Target, the toxin HicA from the Parcubacteria group: MPKQKPLSGKEVIKIFESHGFQIKRSVGSHVRLTLFQDGNSYHITIPLHDELKKGTLHSIIKDFELSFGKEETNKWFFN

Starting design, an 81-residue minibinder: PKYDFREPTEEEKEQVKKVLERNGYDPESDSEEDIYNMARYGAIFMKETGKTFDTVTAKELIDAMMDYSALEEEYRKKYGQ

The two are predicted to dock like this:
Amino acid sequence: MPKQKPLSGKEVIKIFESHGFQIKRSVGSHVRLTLFQDGNSYHITIPLHDELKKGTLHSIIKDFELSFGKEETNKWFFN
Amino acid sequence: PKYDFREPTEEEKEQVKKVLERNGYDPESDSEEDIYNMARYGAIFMKETGKTFDTVTAKELIDAMMDYSALEEEYRKKYGQ
Repeated sequence: MPKQKPLSGKEVIKIFESHGFQIKRSVGSHVRLTLFQDGNSYHITIPLHDELKKGTLHSIIKDFELSFGKEETNKWFFN
Repeated sequence: PKYDFREPTEEEKEQVKKVLERNGYDPESDSEEDIYNMARYGAIFMKETGKTFDTVTAKELIDAMMDYSALEEEYRKKYGQ
């Protein structure tokens, strides 16, 4: 079974930015990213932790997969 | 103001930690400020949607923190002029 990569919040933000998301603002240790596509806006919030816990990262990965599909998700988030 | 931006109670902050934990998040990774904000703005979200601490998700509390803090900032600017 493929394993999730250990990723920081900053690394995850970079992955989302490379797929068209833009940083909009932050509150405390959390950063809101937004993607505008086809007249819709999509939001994700990433905690700026040095290493994201598995539950947190799992939720982020599910949102990425909904936007970009399984193959792209495996490329960026799994070994 | 349209929304009640009141201080969260200690019980509400404890409930936020429980929501985070049951959703696979680690409340120890979040600061006291993060817990405070999730509780404060989560209360508004739950009132507006009818959700409770038993039905709300960690993602929803985090999103409420981001959404309602922005609304509070806009409201403060409007009435602080």

The target site spans strand residues, including Arg25, Val27, His30, Arg32 and Thr45, loops bearing Ser29, His49 and Lys53, and a helix carrying Gly55, Thr56, Ser59 and Asp63. The binder meets it with a loop and its second and third helices. All structures and outcomes here are computed, and none comes from an experiment. Mutations are always in the binder, and each candidate is built on and compared with the incumbent, the best design so far.

## Candidate 1

What does Met66Phe + Asp67Ser do? Binder Met66 lies against target Ser26, Val27, Arg32 and Thr45, with a backbone hydrogen bond to Arg25, while binder Asp67 forms a salt bridge with Arg32.

The candidate is a far poorer predicted binder and cannot be placed reliably on the target. A rigid ring may fit badly where flexible methionine lies, and serine gives up a charge pair. Either could be responsible.

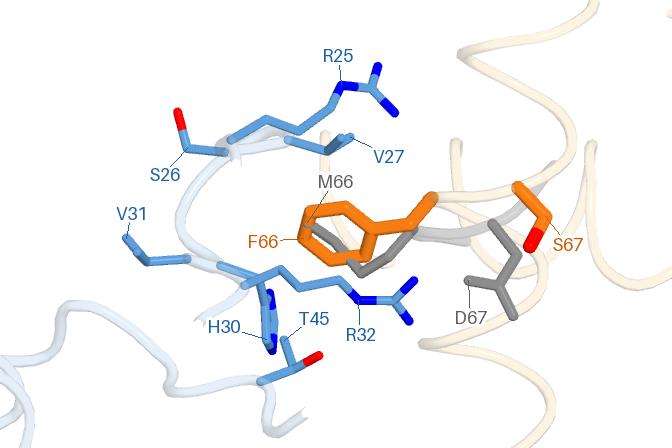
Met66Phe + Asp67Ser near target Arg25, Val27, Arg32 and Thr45, with old side chains gray, new ones orange and target residues blue. Only one of the repeated predictions is pictured each time, with dashes for its possible hydrogen bonds; the description keeps to bonds found in a majority of the models.

## Candidate 2

How does Asp34Leu + Met65Ser fare? Asp34, in the binder's second helix, hydrogen-bonds to target Ser29 and touches His30. Met65, in its third, rests on target Val27 and His30.

The pair is predicted to be strongly deleterious, and no dependable binding geometry emerges. Leucine's side chain cannot hydrogen-bond and serine offers little packing surface, so both may loosen the hold around target His30.

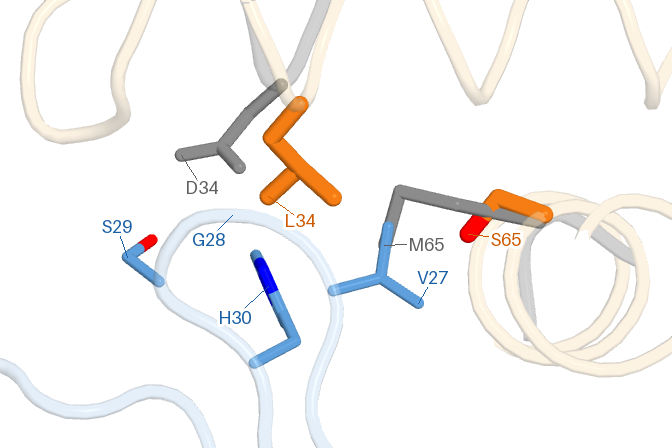
Asp34Leu + Met65Ser, overlaid on the incumbent's pose, beside target Val27, Ser29 and His30.

## Candidate 3

What follows from Asp30Glu + Ile62Pro? Asp30, in the binder loop, hydrogen-bonds to target His49, and Ile62, in the third helix, contacts target His30 and Thr45.

This design outperforms the start in silico and becomes the incumbent. Glu30 only grazes the target, while Pro62 stays against Thr45. Binder Asp63 gains a hydrogen bond to target Thr45 and binder Met66 reaches target Val31, though binder Asp34 loses a bond to target Ser29. Proline may reseat the helix against the strands, but its effect is not isolated.

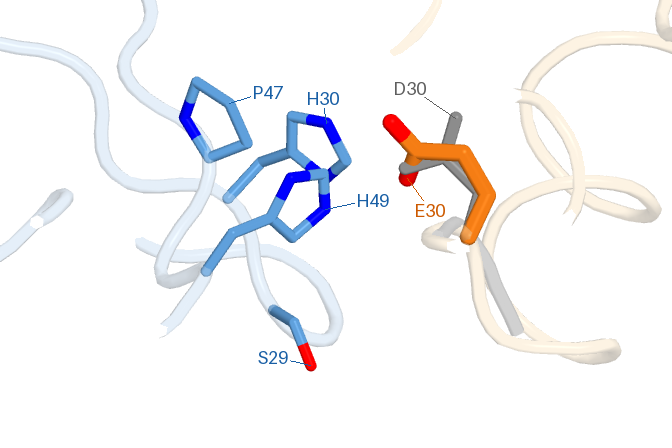
Asp30Glu beside target His30, Pro47 and His49.

## Candidate 4

What is the effect of Pro62Ile + Ser69Ala? Both sit in the binder's third helix, where Pro62 touches target Thr45 and Ser69 hydrogen-bonds to target Arg25.

The result is expected to be a weaker binder. Ile62 still meets Thr45, but binder Asp63 loses its bond there, and Ala69 trades the Arg25 bonds for contact with target Val27. Either polar loss could matter.

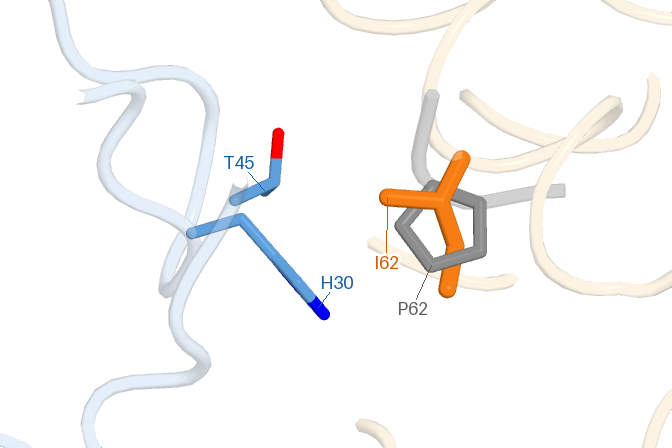
Pro62Ile beside target His30 and Thr45.

## Candidate 5

How does Tyr25Phe + Ser69Ala compare? Tyr25, in the binder loop, lies on target Gly55 and Thr56, while Ser69 bonds to target Arg25.

It underperforms the incumbent in silico. Phe25 preserves the ring's contacts, and Ala69 again exchanges Arg25 for target Val27. Suspicion falls on the missing serine hydroxyl, although Ser69Ala is not tested alone.

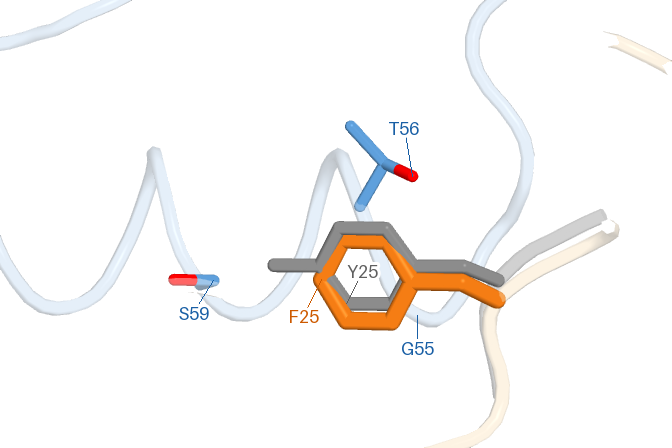
Tyr25Phe against target Gly55, Thr56 and Ser59.

## Candidate 6

What happens with Asp26His + Met65Gln? Asp26, in the binder loop, forms a salt bridge with target Lys53, and Met65 covers target Val27 and His30.

A much weaker binder is expected, with no trustworthy placement on the target. Histidine removes a negative charge, and glutamine brings a polar amide to a partly nonpolar patch. Both are plausible costs.

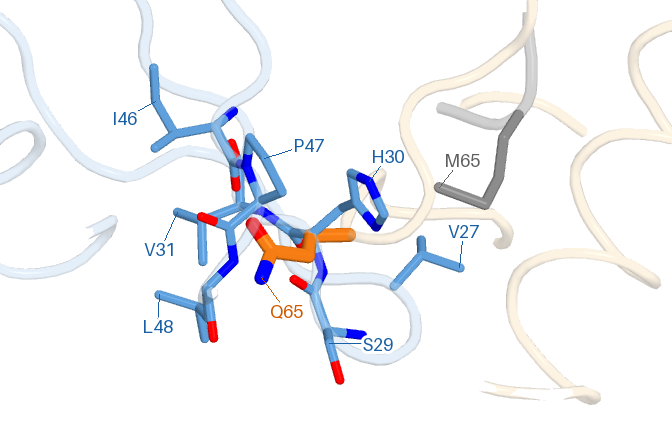
Met65Gln, overlaid on the incumbent's pose, near target Val27 and His30.

## Candidate 7

Where does Asp34Val + Met66Asp lead? Binder Asp34 hydrogen-bonds to target His30 and the target Ser29 backbone. Met66 nestles among target Arg25, Val27, His30, Val31, Arg32 and Thr45.

This is a far poorer predicted binder, and its position is unresolved. Valine cannot supply the side-chain hydrogen bonds, and a short, charged aspartate probably cannot replace methionine's broad packing, even with arginines nearby.

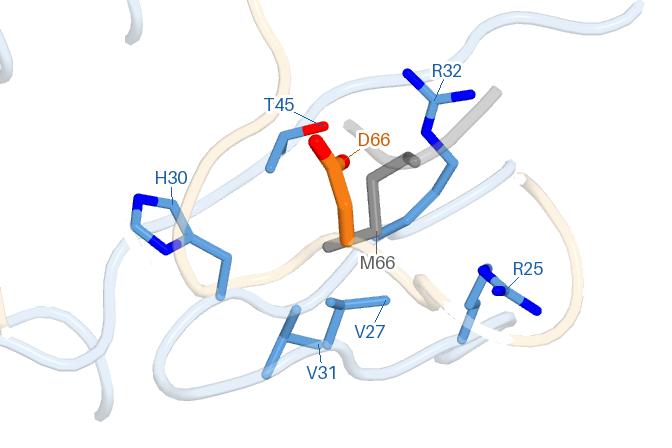
Met66Asp, overlaid on the incumbent's pose, among target Arg25, Val27, Arg32 and Thr45.

## Candidate 8

What comes of Asn23Asp + Asp63Glu? Asn23, in the binder's first helix, skims target Gly55. Binder Asp63 pairs with target Arg32 and hydrogen-bonds to Thr45.

The combination is predicted to be beneficial, and both mutations carry forward. Asp23 remains peripheral. Glu63 keeps the old interactions and adds hydrogen bonds from its own backbone to target Arg32 and from its side chain to the Thr45 backbone. Binder Glu30 and Pro62 also engage target His30. Glutamate's longer reach is the likelier explanation, though Asp23 may contribute.

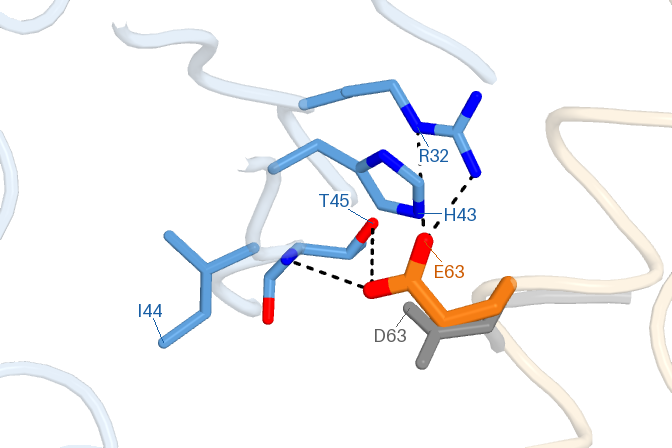
Asp63Glu beside target Arg32, His43, Ile44 and Thr45.

## Candidate 9

What does Pro62Ile + Ala70Pro change? In the binder's third helix, Pro62 now touches target His30 and Thr45, and Ala70 touches target Arg25.

In silico, the candidate underperforms. Pro70 keeps the Arg25 contact, but Ile62 misses His30, binder Glu63 loses its backbone bond to target Arg32, and the binder loop sheds some packing. Moving a proline along the helix may alter how it sits.

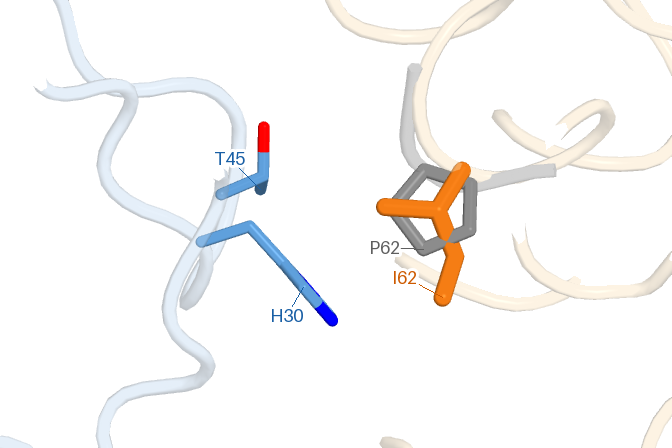
Pro62Ile next to target His30 and Thr45.

## Candidate 10

How about Ile44Val + Ala70Pro? Binder Ile44, in the second helix, has no persistent target contact, while Ala70 leans on target Arg25.

The prediction is that this pair is deleterious. Val44 stays off the interface and Pro70 still meets Arg25, but hydrogen bonds disappear from binder Met66 and Ser69 to target Arg25, and from the binder Glu63 backbone to target Arg32. Proline lacks the backbone hydrogen a helix uses, so it may distort this stretch.

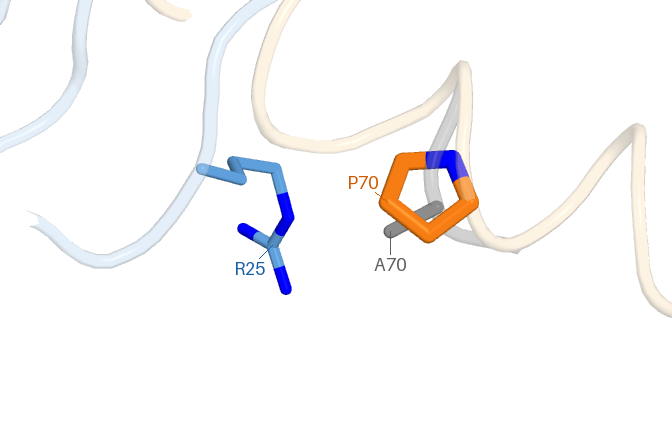
Ala70Pro beside target Arg25.

## Candidate 11

What results from Glu33Asn + Glu63Ser? Glu33, in the binder's second helix, brushes target Gly28, whereas Glu63 bonds to target Arg32 and Thr45.

The design is expected to be a far weaker binder, and no reliable complex is modelled. Serine is uncharged and probably too short to link those partners, though removing Glu33's charge may also count.

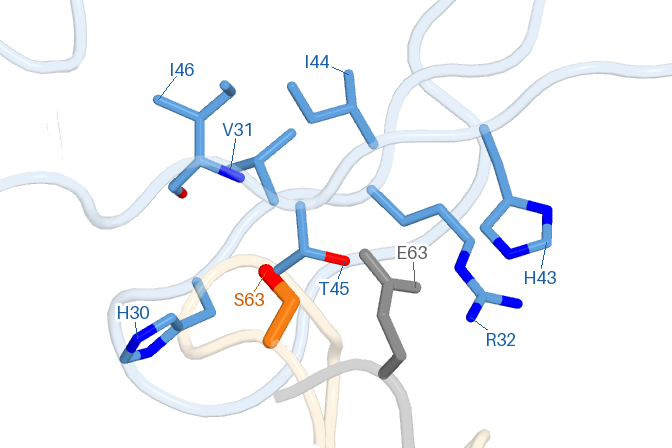
Glu63Ser, overlaid on the incumbent's pose, near target Arg32 and Thr45.

## Candidate 12

How does Met66Glu + Ser69Lys perform? Binder Met66 spreads across the target strands, touching Val27 and Arg32 among others, and Ser69 hydrogen-bonds to target Arg25.

It underperforms severely in silico, leaving the new contacts uncertain. Burying glutamate's charge is probably costly, and lysine may be repelled by Arg25.

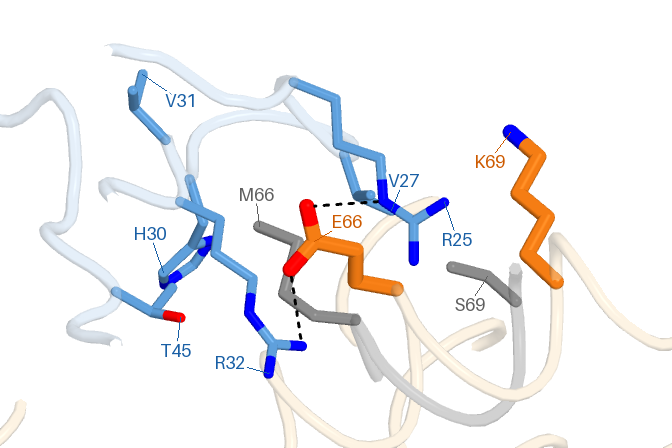
Met66Glu + Ser69Lys near target Arg25, Val27 and Arg32.

## Candidate 13

What does Glu30Ser + Ser69Glu bring? Binder Glu30 hydrogen-bonds to target His30 and His49, and Ser69 to target Arg25.

The outcome is a much poorer predicted binder. Glu69 gains a salt bridge with Arg25 and touches target Val27, but Ser30 scarcely reaches His49. Binder Tyr25 loses its hydrogen bond to target Ser59, and binder Glu63 its backbone bond to target Arg32. A new charge pair apparently cannot offset losses spread across the interface.

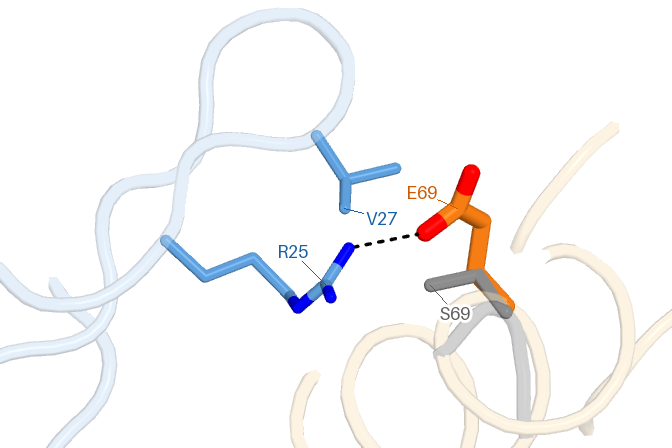
Ser69Glu beside target Arg25 and Val27.

## Candidate 14

How does Glu30Ile + Met66Ile turn out? Binder Glu30 bonds to target His30 and His49, while Met66 contacts target Arg25, Val27, His30, Val31, Arg32 and Thr45.

These mutations are predicted to be highly deleterious. Ile30 loses the hydrogen bonds, Ile66 no longer reaches His30 or Val31, and binder Gly24 and Tyr25 lose contacts with the target helix. Branched isoleucine may be the wrong shape at 66 and too nonpolar at 30.

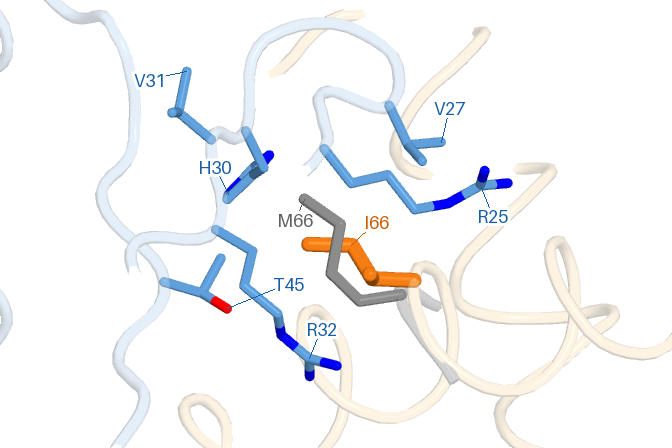
Met66Ile among target Val27, His30, Val31 and Arg32.

## Candidate 15

What is the result of Tyr25Phe + Glu30Asp? Binder Tyr25 rests on target Gly55 and Thr56 and hydrogen-bonds to Ser59. Glu30 links target His30 and His49.

This is a better predicted binder and becomes the incumbent. Phe25 lies against Gly55, Thr56 and Ser59, Asp30 keeps the His49 bond, and binder Asp34 gains packing with target Ser29. The tyrosine hydroxyl seems dispensable here, consistent with Ser69Ala being the liability in candidate 5. The contacts do not clearly explain the gain or assign it to either mutation.

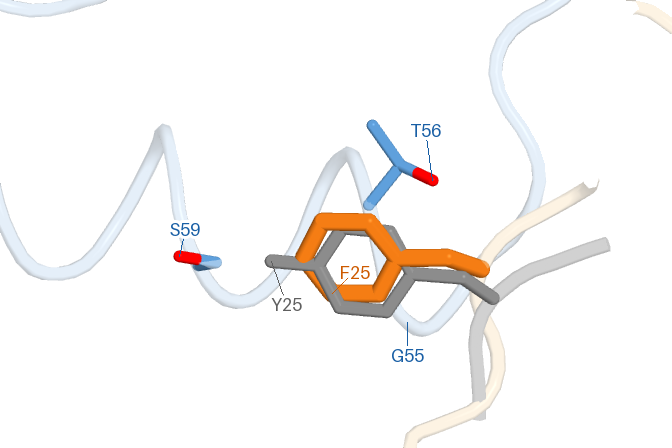
Tyr25Phe beside target Gly55, Thr56 and Ser59.

## Candidate 16

What happens with Phe25Tyr + Lys59Gly? Binder Phe25 covers target Gly55, Thr56 and Ser59, and Lys59, in the third helix, forms a salt bridge with target Asp63.

The candidate is expected to be a much weaker binder. Tyr25 keeps Gly55 and Thr56 but not Ser59, and Gly59 makes no lasting contact. Since earlier incumbents tolerate tyrosine, the lost salt bridge or glycine's flexibility is the likelier cause.

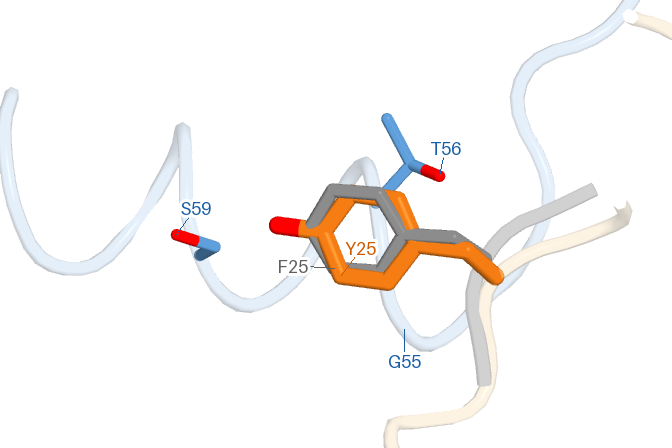
Phe25Tyr beside target Gly55, Thr56 and Ser59.

## The resulting design

The best design overall is candidate 15: PKYDFREPTEEEKEQVKKVLERDGFDPESDSEEDIYNMARYGAIFMKETGKTFDTVTAKELPEAMMDYSALEEEYRKKYGQ

It carries Asn23Asp + Tyr25Phe + Ile62Pro + Asp63Glu, with position 30 back at aspartate, and is a far better predicted binder than the start.

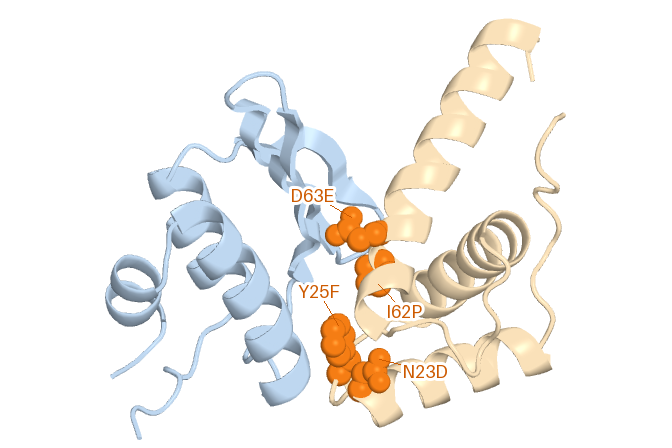
The whole final complex, with the target pale blue, the binder pale orange and side chains that differ from the start as orange spheres.

## What HicA wants from a binder

The predictions favor a third helix with a nonpolar center and polar flanks. Flexible Met65 and Met66 cover the target strands around Val27 and His30, with Pro62 against target His30 and Thr45. Binder Glu63 and Asp67 pair with target Arg32, binder Ser69 and Glu73 engage target Arg25, and binder Lys59 meets target Asp63.

Elsewhere, they favor an aromatic ring at binder position 25 against the target helix, and acidic side chains at 26, 30 and 34 facing target Lys53, His49 and Ser29, respectively.

They disfavor charged, branched or aromatic replacements for Met66, polar residues at 65, nonpolar ones at 30 or 34, proline at 70, replacing Ser69, and removing the charge at 26, 59, 63 or 67. Because every candidate changes two residues, each of these preferences remains an inference.